Side-chain replacements in a nanobody against a glutaredoxin domain

The nanobody covered a patch made of a helix, the loop that follows it, and neighbouring loops near the target's paired cysteines, a surface mixing nonpolar side chains, polar groups and exposed backbone. The target was a glutaredoxin domain-containing protein from bacteria of the candidate phyla. All structures and binding effects here were computed, and none was measured.

Target sequence: MSKITIYSTATCGYCKMLKSYLQSKDIDYDEKHADQDQKLAEELYEKSGQLGVPFTIIEKEDGTVEKVLGFDRNKINSVLGIA

Starting nanobody: QVQLVESGGGVVQTGDSLMLSCTVSGHTSSVRLAGWFRQTPRKQREFVAAINVRDGITIYGNSVKGRFTVSRDNAKNMVYLRMNSLKPEDTAVYFCAVQVNTVRPPVPAEKYHYWGQGTQVTVSS

Predicted complex (target, then binder):
């Protein structure tokens, strides 16, 4: 099973859409609130090179790590194997 | 098109605080990221701080962390830089700049699409 981490903020509409999409597929995720903790904002920058949200890290069972900028449903589906 | 005008610069003493303002006009709805940079005659332009204007996420250059705060007021199309505990080393021309349409890396100056003309900050000993 993949481990999913989403960087988000309270006012981010696409973050809400991404979370709703994953919940509709019964997919668990962890959330990092980049607007509530400056260390998480710095972590977002270090891992993604930019300050946009949502930003999703998917750690697959085989050890590969995929990074998805924005609510890119096609890429989320491809990485997670959703038809 | 987006236009930027900085204000609030001046001459202050070591230890003082100062707030710079950046008035953003034109196609303001296209703005995604606002940044502050500073320039002295003998150094490359230095990244100071940036803010994602829609989501409020901020990042700071190492030399200003803990002393400077970037913020925005989207209703007024304003971006601010509050500078506390000023040092002579903070003396520079301060520029605001913006990225439009998409969020790009915040530190490289060449990633910014529109720039203000700058405002001078001078910190006396």

Numbering runs sequentially along each chain, without an antibody scheme. In the starting model, the binder's CDR2 supplied much of the interface, with CDR1 and CDR3 closing around target L51, and framework K65 forming a salt bridge with target E42. Each variant put one replacement into the best design so far and was compared with it.

With I57V swapped in, the binder ended up a much weaker one in the prediction. In CDR2, I57 had nestled among target T9, A34, A41, L44, L51 and V53, and the valine variant could not be docked with confidence. Valine is just one methylene smaller, which suggests that this largely nonpolar pocket needed filling closely.

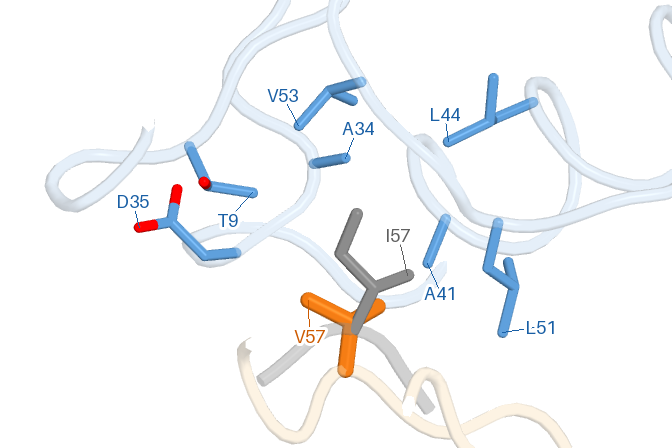
I57V among target T9, A34, A41, L44, L51 and V53, with the old side chain gray, the new one orange and target residues blue. In every panel, a dashed line is a polar contact in that particular model; the discussion ignores those that don't recur across predictions.

The outcome of L33F was a large predicted loss of binding. The CDR1 leucine had rested against target L51, whereas phenylalanine left the binder without a reliable placement. Both are hydrophobic, so the bigger, rigid ring may simply have fitted badly.

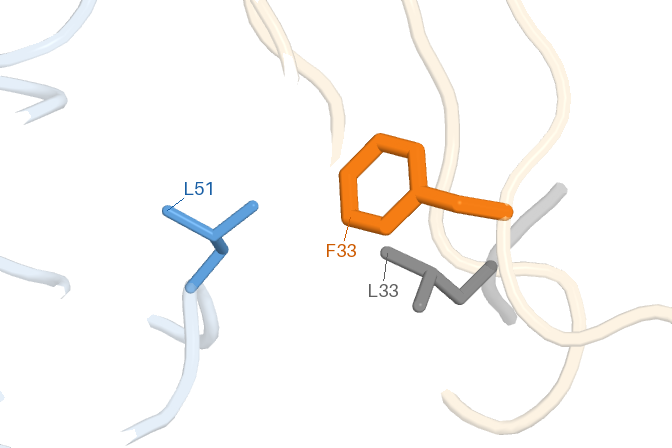
L33F beside target L51.

What happened to predicted binding with I59D was that it fell sharply. In CDR2, I59 had lain against target E42, Y45 and L51, and no trustworthy complex emerged with aspartate. The replacement removed nonpolar surface and would have put a negative charge near E42, either of which could have hurt.

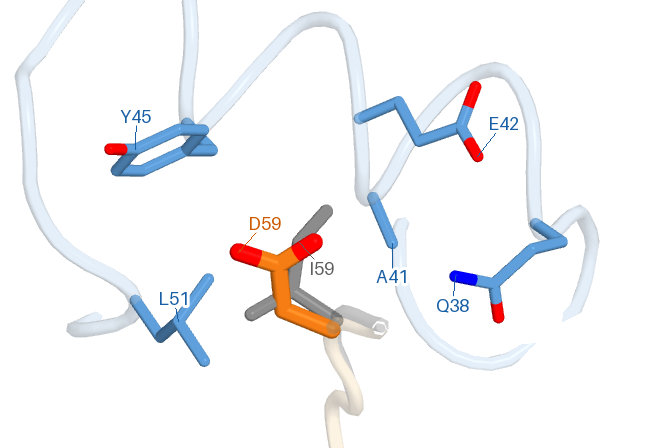
I59D laid onto the earlier design's pose, near target E42, Y45 and L51.

Swapping in I57A gave a binder predicted to be far weaker. Its position on the target became uncertain, as with valine. A lone methyl group would presumably have left most of the pocket between target A34, L44 and V53 empty.

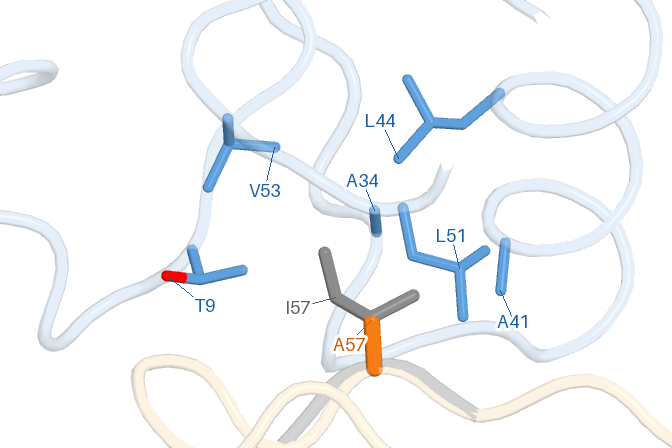
I57A laid onto the earlier design's pose, among target T9, A34, A41, L44, L51 and V53.

The result of R54K was a steep loss of computed binding. This CDR2 arginine had only grazed target T11, yet the lysine variant had no dependable binding mode despite keeping the charge. The contacts did not explain it.

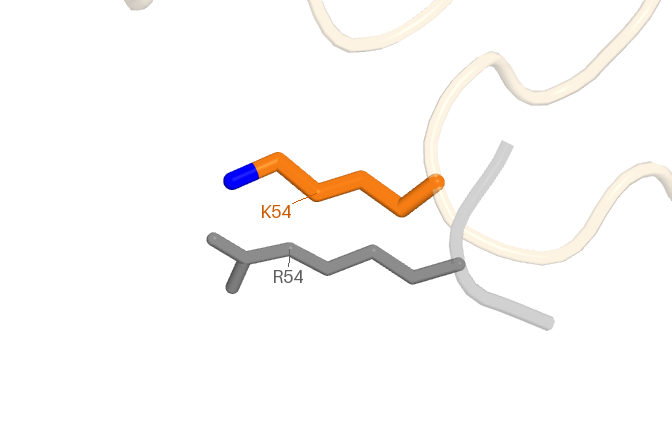
R54K, with no target residue close enough to be drawn.

With D55N, predicted binding stayed about where it was. In CDR2, D55 had hydrogen-bonded to target T9 and touched T9 and V53. Asparagine still touched T9 but hydrogen-bonded to the backbone of target L51 instead. Elsewhere, binder L33 and V103 lost contact with L51, and binder I57 with V53. The negative charge seemed dispensable, but the replacement was not kept.

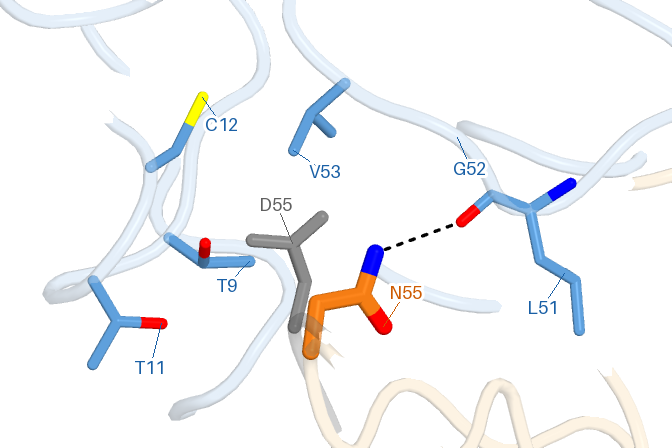
D55N near target T9, L51 and V53.

Putting in V103T made for a weaker binder in the model. The CDR3 valine had pressed against target L51, while threonine only skimmed Q50, L51 and G52, and the hydrogen bond from binder D55 to target T9 disappeared. The two side chains are similar in shape, so the likely problem was a hydroxyl where a methyl had met the leucine.

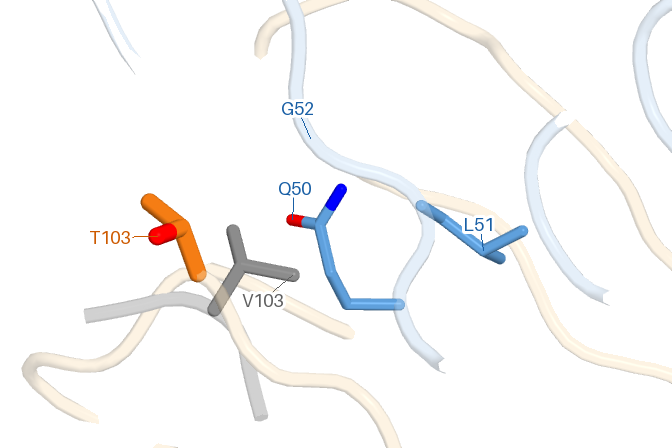
V103T beside target Q50, L51 and G52.

The outcome of I59V was a major loss of predicted binding. No convincing arrangement replaced the one in which isoleucine had touched target E42, Y45 and L51. Since valine is uncharged, charge repulsion could not be the whole story at this position, and the isoleucine's reach probably mattered.

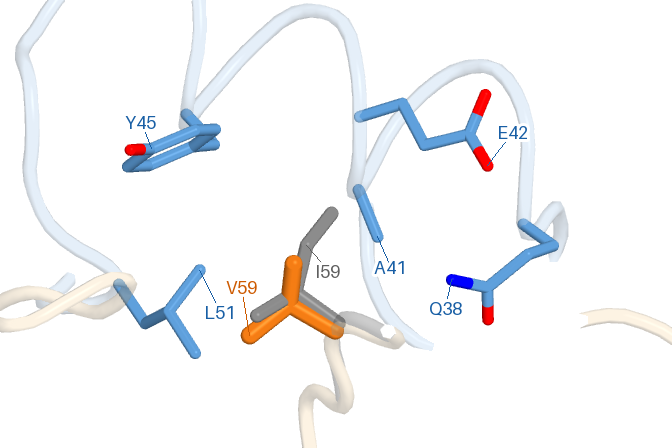
I59V laid onto the earlier design's pose, near target E42, Y45 and L51.

With N52V, computed binding went down. The CDR2 asparagine had hydrogen-bonded to the backbone of target L51, and valine could offer that residue only nonpolar contact. Binder L33, D55 and I57 also lost their respective contacts with target L51, V53 and L44, so the hydrogen bond may have helped seat the surrounding residues.

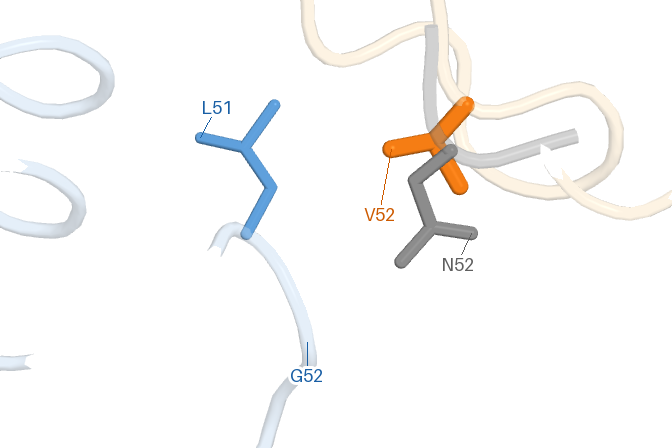
N52V next to target L51 and G52.

Swapping in R104K left the binder weaker by prediction. Arginine in this CDR3 position had brushed target Q50, lysine made no lasting contact, and binder V103 came away from target L51. Arginine's broad guanidinium group may have steadied the loop, though so faint a contact was thin evidence.

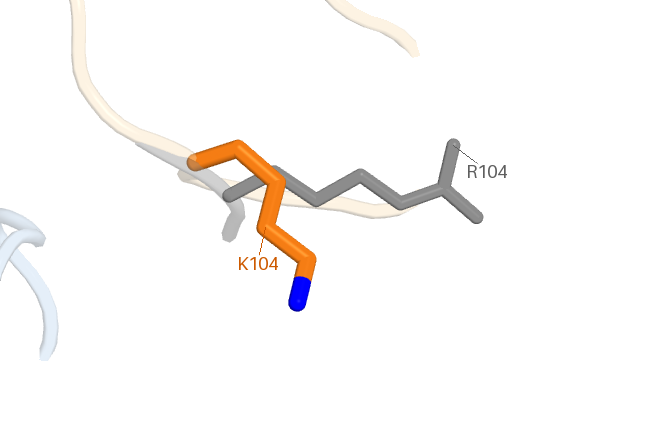
R104K, with no target residue near enough to be shown.

The result of I59A was a severe drop in predicted binding. The complex again could not be modelled with confidence. Alanine would fall well short of target Y45 and L51, which fitted the idea that this position needed a full-sized hydrophobic side chain.

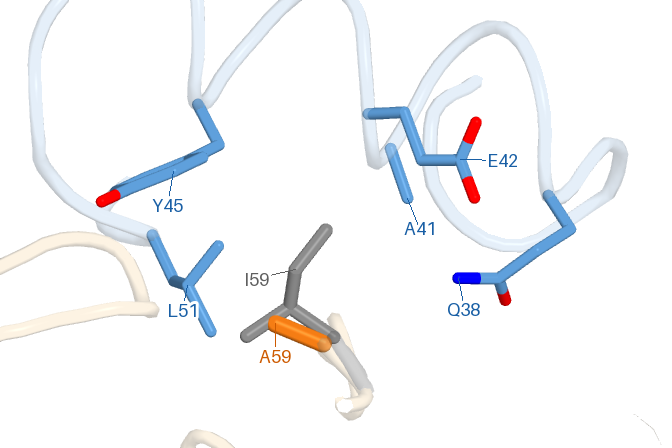
I59A laid onto the earlier design's pose, near target E42, Y45 and L51.

What happened to predicted binding with P106E was that it went up. In CDR3, P106 had leaned on target Y45, while glutamate made only glancing contact with G49 and Q50. The gains came from its neighbours: binder R104 now hydrogen-bonded to the backbone of target S48 and lay against Q50, and binder P105 formed a backbone-to-backbone hydrogen bond with target L51, although V103 lost its contact there. Removing a rigid proline probably let the loop settle differently. This became the best design so far.

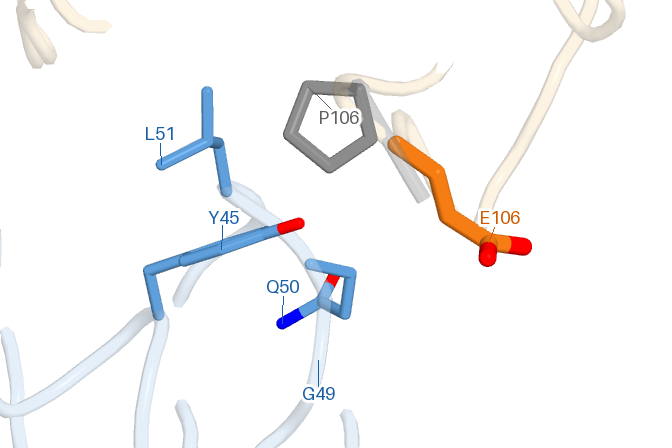
P106E near target Y45, G49, Q50 and L51.

With I57H added to that design, the binder ended up far weaker in the prediction. The isoleucine's contacts with the pocket gave way to an unresolved binding mode. Histidine is flat and polar, so together with valine and alanine it pointed to a need for both the right shape and nonpolar bulk.

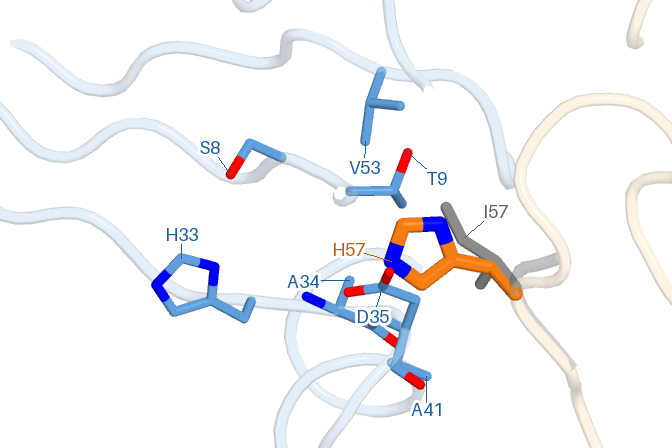
I57H laid onto the earlier design's pose, near target T9, A34, D35, A41 and V53.

The outcome of D55Y was a gain in predicted binding. By this stage D55 touched target T9 and V53 without its earlier hydrogen bond. Tyrosine kept both contacts and reached target C12 as well. As asparagine had suggested, the charge was not needed, and the ring likely helped by covering more surface. The best design so far now carried P106E + D55Y.

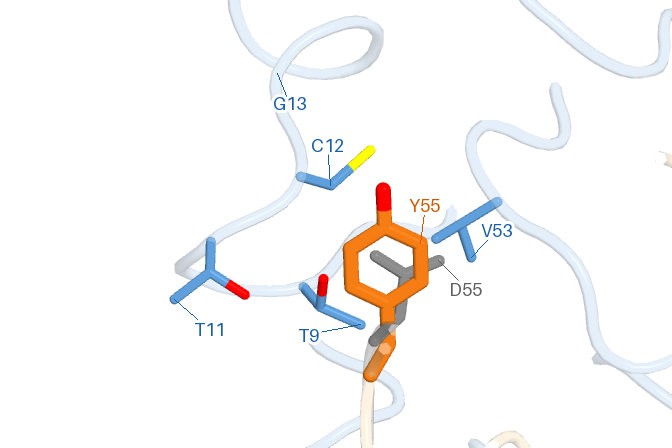
D55Y beside target T9, T11, C12 and V53.

With P105S, modelled binding went down. The CDR3 proline had lain against target L51 and G52. Serine preserved the backbone hydrogen bond and the contact with L51 but lost G52, and binder L33 slipped off L51. A small polar side chain apparently covered this stretch too thinly.

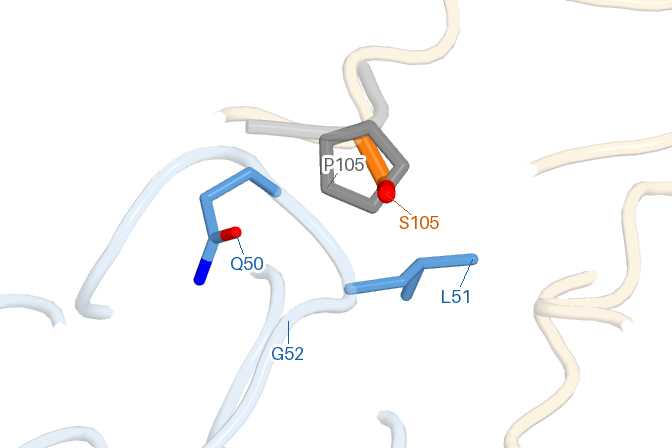
P105S against target Q50, L51 and G52.

Swapping in P105L produced a binder predicted to be stronger. Leucine retained proline's contacts with target L51 and G52 and the backbone bond to L51, while its own backbone gained a hydrogen bond to target Q50. Binder V103 also picked up target L69. Serine had removed the proline ring too, so leucine's nonpolar bulk was probably what made the difference. It was carried forward with P106E + D55Y.

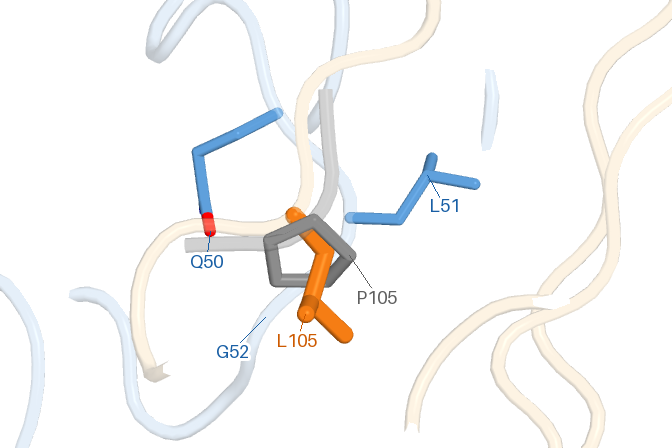
P105L against target Q50, L51 and G52.

The result of N52E was a loss of predicted binding. Asparagine's hydrogen bond to the target L51 backbone vanished, glutamate found no stable partner, and binder I57 lost touch with target A41 and L44. Like valine, a charged glutamate has no side-chain hydrogen bond donor, which may explain why neither could stand in for the amide.

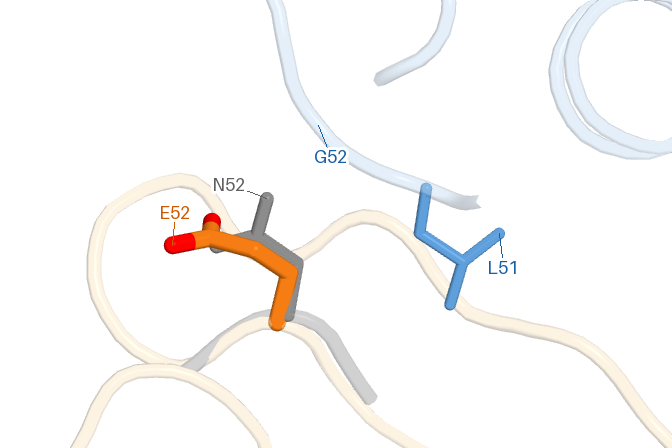
N52E next to target L51 and G52.

The best design overall was D55Y + P105L + P106E, with a confidently modelled interface and much stronger predicted binding than the start. In it, binder V107 lay against target Y45, the residue that P106 had originally touched.

Final nanobody: QVQLVESGGGVVQTGDSLMLSCTVSGHTSSVRLAGWFRQTPRKQREFVAAINVRYGITIYGNSVKGRFTVSRDNAKNMVYLRMNSLKPEDTAVYFCAVQVNTVRLEVPAEKYHYWGQGTQVTVSS

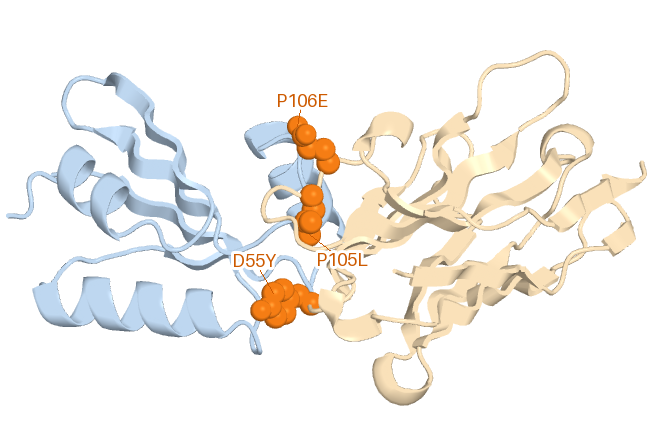
The whole final complex, with the target pale blue, the binder pale orange and side chains that differ from the start as orange spheres.

For this target, the predictions favored two isoleucine anchors in CDR2: I57 in the pocket lined by target T9, A34, A41, L44 and V53, and I59 against target E42, Y45 and L51. Around them, they favored N52 for its hydrogen bond to the target L51 backbone and a tyrosine at binder position 55 extending toward target C12. Binder T58 hydrogen-bonded to target Q38 and binder K65 paired with target E42, though neither was varied.

In CDR3, the preference was for nonpolar V103 near target L69, R104 reaching target S48 and Q50, leucine at 105 along target Q50 to G52, and glutamate over proline at 106, probably for the loop shape it allowed. The predictions argued against smaller or polar side chains at binder positions 57 and 59, losing the amide at 52, small hydroxyl side chains at 103 and 105, phenylalanine at 33, and lysine in place of arginine at 54 or 104.